Client: The target's chain ends in a glutamate, so both its side chain and the terminus can carry negative charge. What could a nanobody make of such a site?

The target is a bacterial Nif11 domain-containing protein: MKSPEDFLERVTDRDSFIAFVEALAAERADAAEIERANPQAYMVDGAHNWKNGEIEGFLWAALRYFEPGPYHRPDSEPGWRMFAEFLWCGKIIE

The starting nanobody is: EVQLVESGGGLVQAGGSLRLSCAASGSSSDFSVMGWYRQAPGKQRVVVASIKRRGRAKYSNSVKGRFTISRDNAKNTVYLQMNSLKPEDTAVYYCWLSNRYQPRYWGQGTQVTVSS

Predicted starting complex, target first:
């Protein structure tokens, strides 16, 4: 199965964006199951390197896409790629 | 450069309480995760509690209901309130902090000794 990062790199339109979000959601679901099976092993980072396992934490992390840093794209037009990178930040930014 | 200063350890009777604190000093102020580990004599260092920037806390099973982690983001300080202490809580307690773009920072450790 391709990783969500592989799908992210291919996002260019609505269909590839949807495929990315589906892959990201599936990985989160699998990570959540792994974490439920052994919560003491995932007290800091989640399975599959998820930095945020709660909705509110994910959303706050996603907003950091718009802050100065390695993911910042200040001149970008809104687009499917930008939306995908925003969601990716929700996973990877603590 | 970030430096961590731990305080609040010491000797306490079983059933007693202690409050640990750990303050970060330096130029960075954006710590997304803070936490405490402990290392009992002859044992591996294990996680005790962690807390995210928005206050979500997690606890090891051995301390749930007795310990409370909290953070003061304005002071870059994490706290561990330890109640109903038991001799098995005797350990060196280490704070750690994480920045979203940098490796985790570790404190030097503070001794907690719980006498029966």

Consultant: That residue is the target's Glu94, which starts out touching the binder's CDR1 and CDR3 loops. Numbering runs sequentially along each chain, without an antibody scheme. All structures and outcomes here come from computation, not experiment. Every swap is in the binder, and each step is compared with the best design so far.

Client: Does changing Ser32 to Asn and Ser50 to Gly damage the interface?

Consultant: Yes, binding likely suffers. Ser32 in CDR1 and Ser50 in CDR2 hydrogen-bond to the backbone of the target's Glu94 and Met43, respectively. The variant has no reliable pose, so losing these small polar anchors is only a possible cause. The starting design stays.

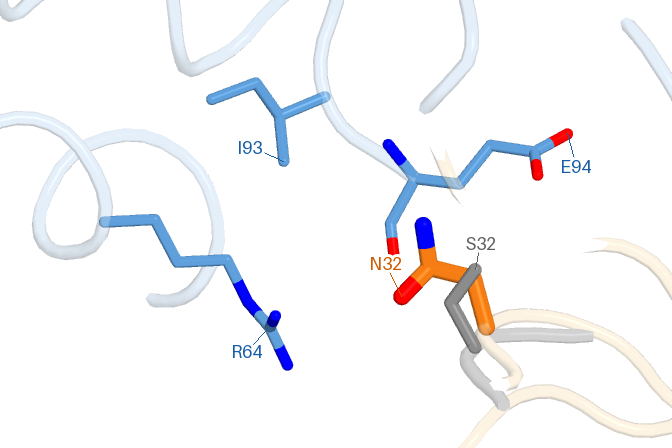
Ser32 to Asn is overlaid on the earlier pose near the target's Arg64, Ile93 and Glu94, with the old side chain gray, the new one orange and target residues blue. Throughout, dashed lines are the polar contacts of just the one model drawn; the discussion ignores those that don't recur across predictions.

Client: How do Val33 to Ile and Tyr101 to Gly alter recognition?

Consultant: Predicted recognition improves, and both swaps carry forward. Ile33, like valine, rests against the target's Glu94. In CDR3, Gly101 gives up tyrosine's packing with the target's Pro70 and Tyr71 but makes a backbone hydrogen bond to Glu94. That may outweigh Ser32 losing its bond to the Glu94 backbone, though neither swap is isolated.

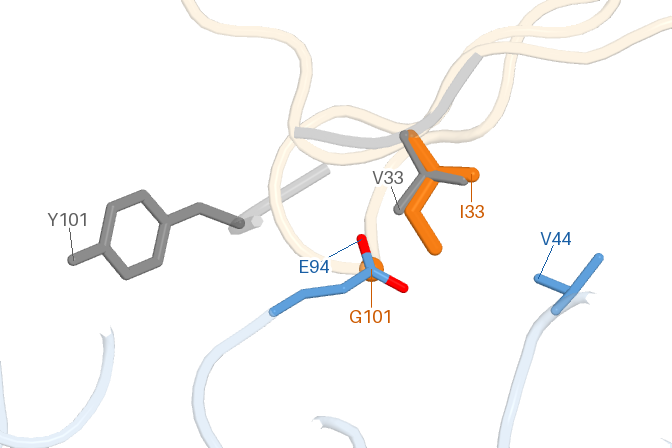
Tyr101 to Gly and Val33 to Ile appear near the target's Val44 and Glu94, with the old binder laid onto the new pose.

Client: With Ile33 to Val and Gly101 to Ser, would the binder hold more firmly?

Consultant: No, less firmly, by prediction, so neither stays. Val33 still touches the target's Glu94, but Ser101 loses the backbone bond. Glycine may permit a loop shape that serine and tyrosine disfavor.

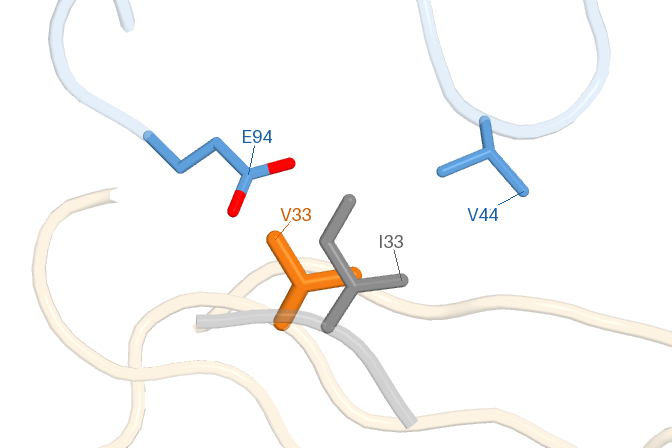
Ile33 to Val is shown near the target's Val44 and Glu94.

Client: Is a variant with Trp96 to Thr and Arg104 to Asn predicted to bind more strongly?

Consultant: No, far more weakly, and it is dropped. In CDR3, Trp96 covers the target's Val44, while Arg104 forms salt bridges with its Asp45 and Glu94. No dependable pose emerges, but removing both a hydrophobic contact and a charge pairing plausibly explains the loss.

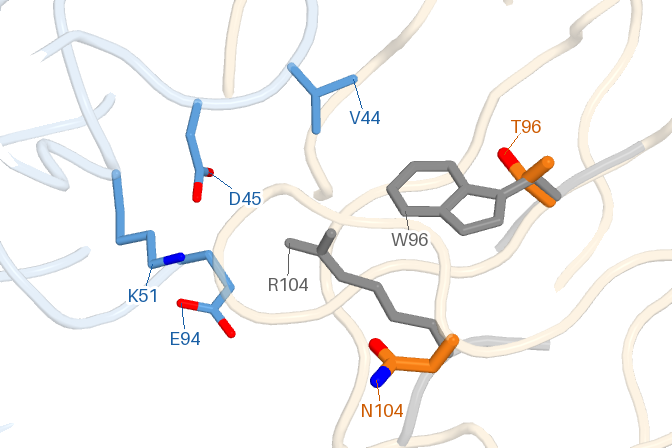
Arg104 to Asn and Trp96 to Thr are shown near the target's Val44, Asp45, Lys51 and Glu94.

Client: Do Ser32 to Lys, Arg54 to Tyr and Asn99 to His harm the interface?

Consultant: Yes, binding likely suffers badly, so they are discarded. Beforehand, Ser32 hydrogen-bonds to the target's Glu94, Asn99 grazes it, and Arg54 lies against the target's Trp60. The variant's placement is too uncertain to single out a swap.

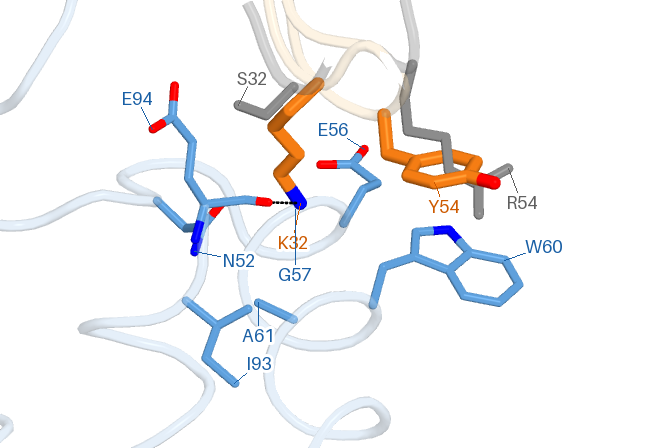
Ser32 to Lys and Arg54 to Tyr are shown near the target's Gly57, Trp60 and Glu94.

Client: What do Arg53 to Tyr and Asn99 to Glu do to recognition?

Consultant: It worsens in the prediction, and neither is kept. Arg53 has no stable contact to lose, and Asn99 only brushes the target's Glu94. A new acid there might repel that glutamate, but there is no trustworthy pose to check.

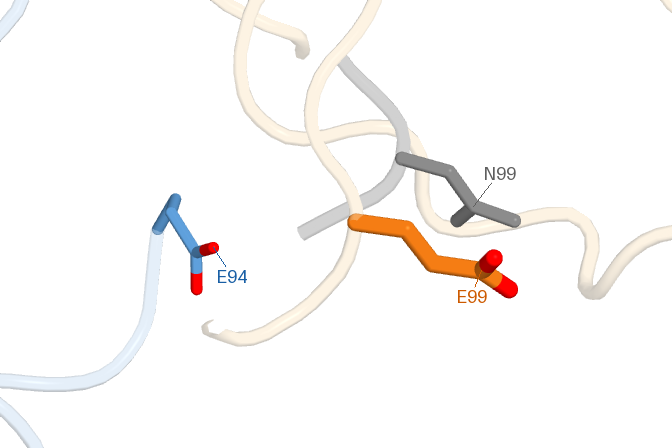
Asn99 to Glu is shown beside the target's Glu94.

Client: Would Ile33 to Arg and Arg104 to Glu give a firmer hold?

Consultant: No, the modelled hold is weaker, so both are dropped. Arg33 still touches the target's Glu94 and reaches its Val44, Asp45 and Lys51 backbone, but sits near Lys51's positive charge. Glu104 loses both salt bridges, and Gly101 loses its bond. Arg33's new bridge to Asp45 apparently cannot compensate.

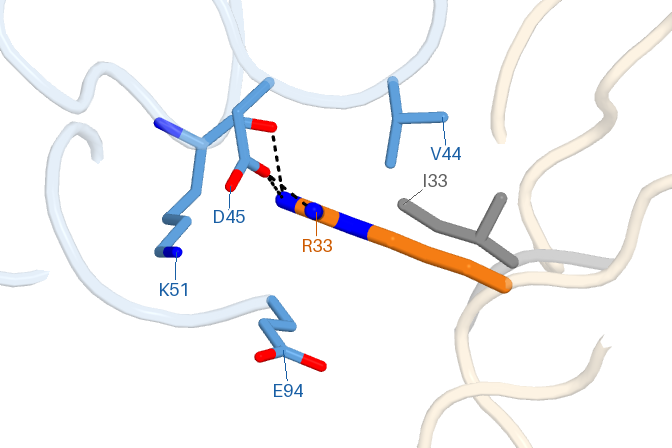
Ile33 to Arg is shown among the target's Val44, Asp45, Lys51 and Glu94.

Client: Is stronger binding expected from Arg56 to Gly, Asn99 to Leu and Arg100 to His?

Consultant: No, weaker binding is expected, and none stays. Arg56 in CDR2 forms a salt bridge with the target's Glu54, which glycine cannot make. Asn99 skims the target's Glu94 and Arg100's backbone bonds to it. With the new pose unresolved, the cause remains open.

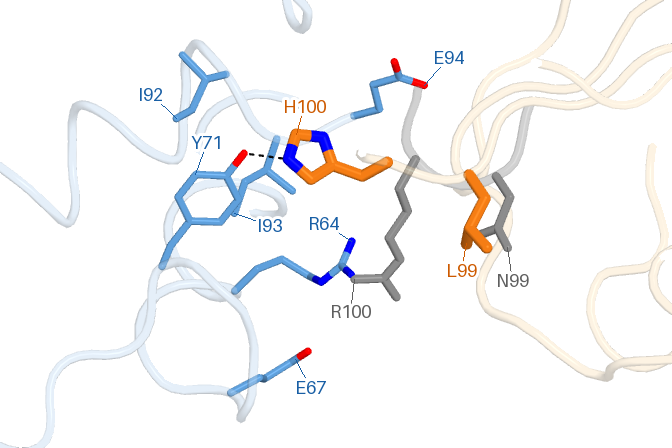
Arg100 to His and Asn99 to Leu are shown near the target's Arg64, Glu67 and Glu94.

Client: Would Ser28 to Ile, Lys52 to Arg and Asn99 to Leu damage the interface?

Consultant: Yes, predicted binding suffers greatly, and they are set aside. Of the original three, only Lys52 makes a firm contact, a hydrogen bond to the backbone of the target's Lys51. Arginine's broader tip may fit poorly there, though no credible pose confirms it.

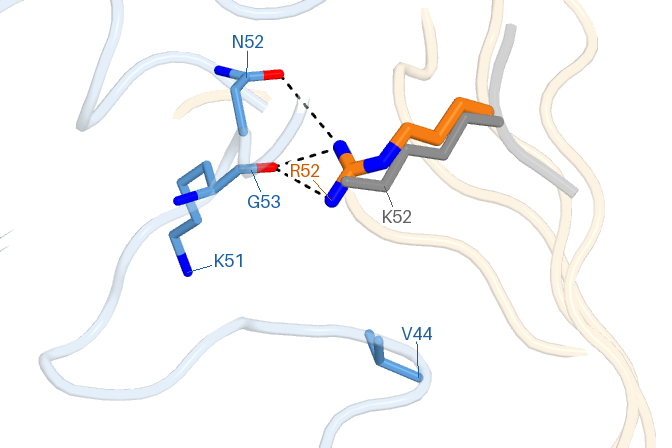
Lys52 to Arg is shown near the target's Val44, Lys51, Asn52 and Gly53.

Client: How does recognition change with Ser32 to Asn and Arg100 to Leu?

Consultant: It is predicted to worsen sharply, so neither stays. Both original residues hydrogen-bond to the target's Glu94. Leucine would remove a like charge near the target's Arg64, yet the variant finds no convincing pose. Position 32 may have little room, although it never changes alone.

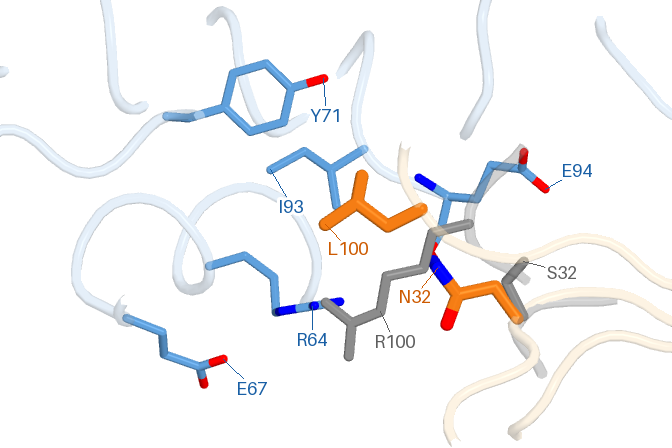
Arg100 to Leu and Ser32 to Asn are shown near the target's Arg64, Ile93 and Glu94.

Client: Would the binder grip more firmly with Arg56 to His and Ser98 to Glu?

Consultant: No, the computed grip is looser, and the pair is dropped. His56 loses the bridge to the target's Glu54. Glu98 trades serine's hydrogen bond to the target's Glu94 for a bridge to its Lys51, uncomfortably close to its Asp45. Ser32 and Gly101 lose their Glu94 bonds and Arg104 its Asp45 bridge, suggesting the added acid disturbs this acidic patch.

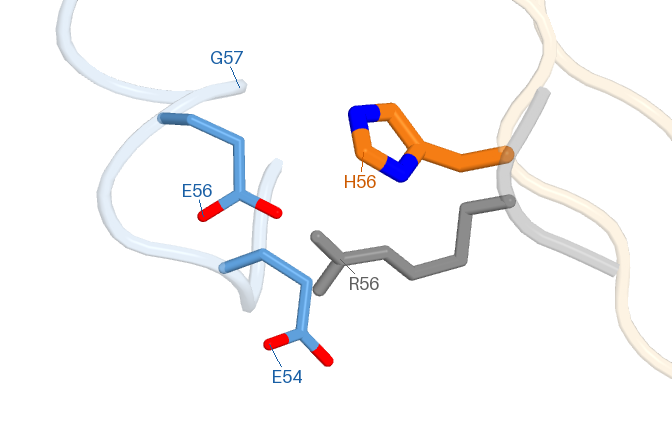
Arg56 to His is shown near the target's Glu54, Glu56 and Gly57.

Client: Are Ile33 to Val and Arg100 to Tyr predicted to strengthen binding?

Consultant: No, it appears weaker, so both go. Val33 hardly reaches the target's Glu94, and Tyr100 leans on the target's Ile93 instead of bonding to Glu94. Ser32 and Gly101 also lose their bonds to Glu94, which the new packing seemingly cannot replace.

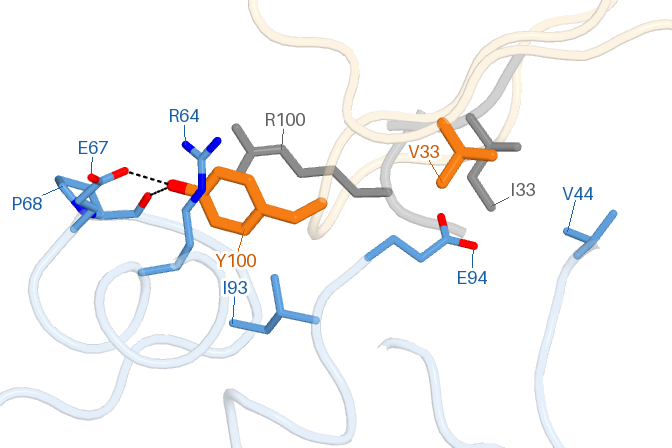
Arg100 to Tyr and Ile33 to Val are shown near the target's Val44, Arg64, Ile93 and Glu94.

Client: Do Asp30 to Glu, Tyr59 to Trp and Arg104 to Pro hurt the interface?

Consultant: Yes, binding likely suffers severely, and none is kept. Asp30 pairs with the target's Arg64, and Tyr59 skims its Gln40 and Met43. The new pose is unreliable, but proline cannot supply Arg104's salt bridges and may distort CDR3.

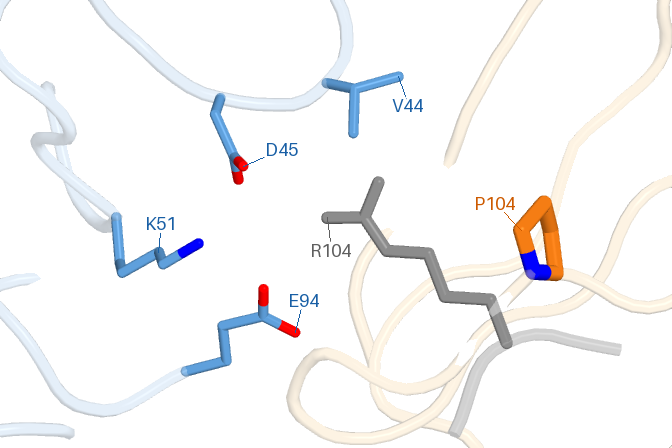
Arg104 to Pro is shown near the target's Val44, Asp45, Lys51 and Glu94.

Client: How do Arg54 to Tyr, Arg100 to Gly and Pro103 to Glu affect recognition?

Consultant: Modelled recognition improves, and all three carry forward. Tyr54 keeps the contact with the target's Trp60, an aromatic partner that suits its ring. Gly100 loses a backbone bond to the target's Glu94 but removes the positive charge near its Arg64. Position 103 makes no lasting contact either way, while Lys52 gains a bond to the target's Val44 backbone. Less repulsion may help, but the credit is shared.

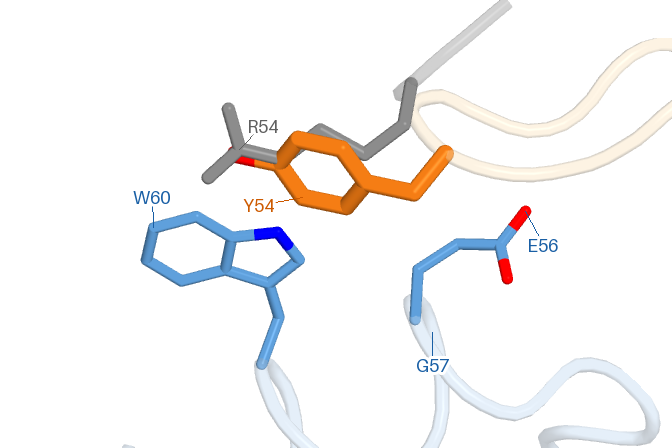
Arg54 to Tyr is shown near the target's Glu56, Gly57 and Trp60.

Client: With Arg56 to His and Trp96 to Met, would the hold be firmer?

Consultant: Yes, it is predicted to be firmer, and both are kept. His56 rests against the target's Glu54 and hydrogen-bonds to it, while Lys52 takes over the salt bridge, leaving the target's Val44 backbone. Met96 only grazes Val44, but Ile33 now covers it. In the framework, Val47's backbone replaces Asn61 in bonding to the target's Gln40. His56 fared worse earlier alongside Glu98, so its value seems to depend on its surroundings.

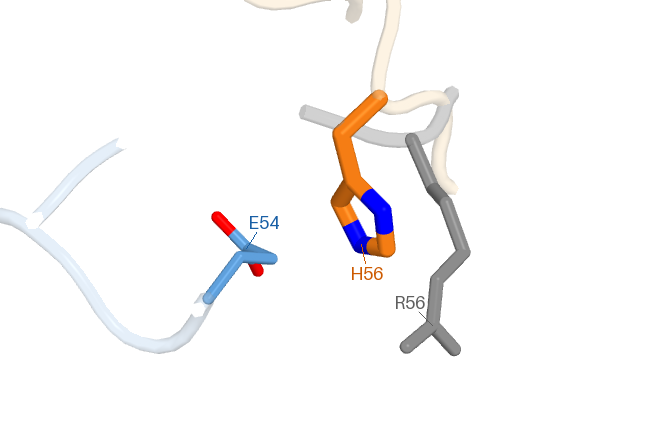
Arg56 to His is shown beside the target's Glu54.

Client: Is a variant with His56 to Gly and Asn99 to Leu predicted to bind more strongly?

Consultant: No, more weakly, so it is dropped. Gly56 abandons the target's Glu54, and Lys52 loses its bridge there too. Leu99 gains only a faint touch on the target's Glu94, while Arg53 loses a bond to that residue's backbone. Leaving Glu54 without partners is a plausible cost.

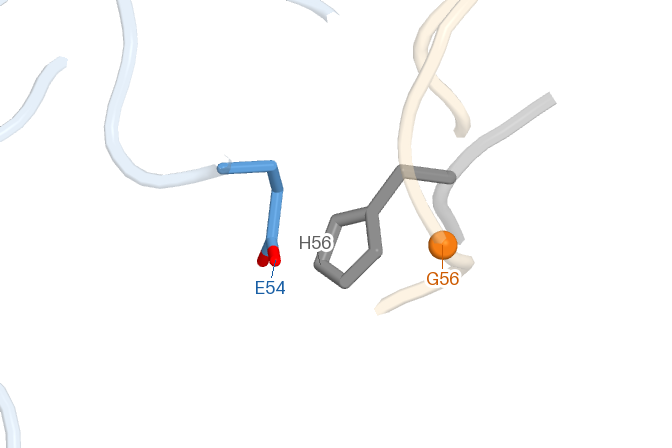
His56 to Gly is shown beside the target's Glu54.

Client: Do Ser32 to Arg and Arg104 to Lys damage the interface?

Consultant: Yes, binding likely suffers heavily, and neither stays. Arg32 still touches the target's Glu94, bonding to its backbone, but brings positive charge near the target's Arg64. Lys104 keeps its charge yet loses both salt bridges, and Ile33 and Arg53 slip off Glu94.

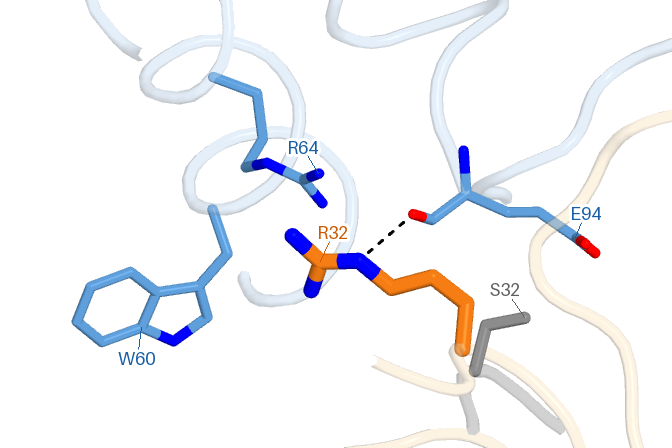
Ser32 to Arg is shown near the target's Trp60, Arg64 and Glu94.

Client: How do Lys58 to Tyr and Arg104 to Lys alter recognition?

Consultant: Predicted recognition worsens greatly, so both are dropped. In CDR2, Tyr58 keeps the packing with the target's Met43 and exchanges a bond to its Tyr42 backbone for one to its Glu54. Lys104 again loses both bridges. That recurring loss suggests arginine's broad, forked tip is needed to span the target's Asp45 and Glu94.

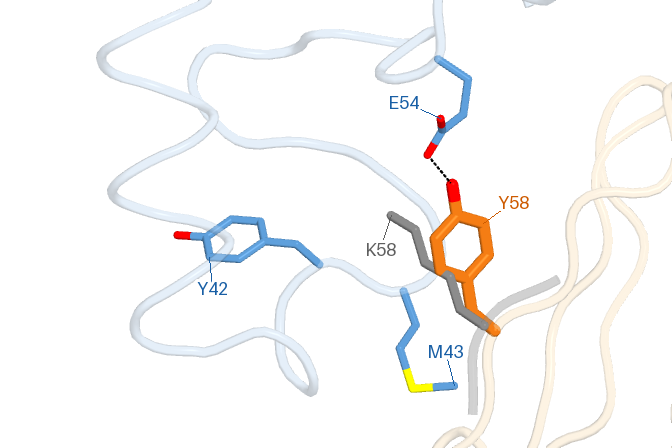
Lys58 to Tyr is shown near the target's Tyr42, Met43 and Glu54.

Client: Which design is best overall?

Consultant: The one with Ile33, Tyr54, His56, Met96, Gly100, Gly101 and Glu103. It is predicted to bind far better than the start, with moderate confidence in its interface.

Its sequence is: EVQLVESGGGLVQAGGSLRLSCAASGSSSDFSIMGWYRQAPGKQRVVVASIKRYGHAKYSNSVKGRFTISRDNAKNTVYLQMNSLKPEDTAVYYCMLSNGGQERYWGQGTQVTVSS

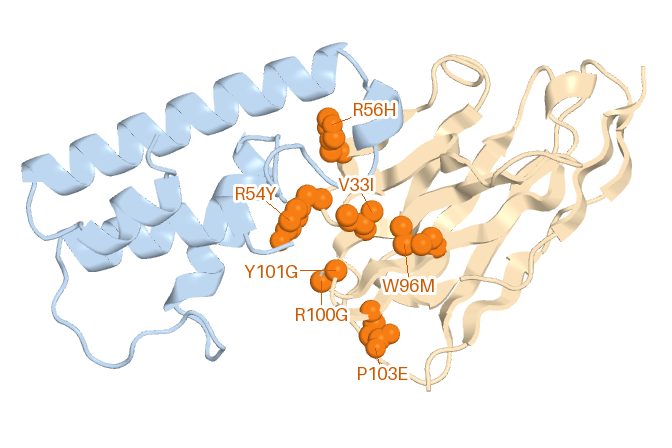
The final complex shows the target in pale blue and the binder in pale orange, with side chains that differ from the start as orange spheres.

Client: What does this target want from a binder?

Consultant: The predictions favor surrounding the target's Glu94 with hydrogen-bond donors: small Ser32 and Ser98, the backbone of flexible Gly101, and Arg104, which also pairs with the target's Asp45. They favor hydrophobic Ile33 against the target's Val44, Tyr54 against its Trp60, and Lys52 and His56 as polar partners for its Glu54. The binder's Val47, Ser50 and Lys58 hold the target's loop around Met43.

Since swaps come in groups, the cautions are inferences. The predictions disfavor replacing Arg104, even with lysine, enlarging Ser32, adding acids at 98 or 99, and leaving the target's Glu54 unpartnered. New positive charge near the target's Arg64 also looks risky, although the best design tolerates Arg53 there.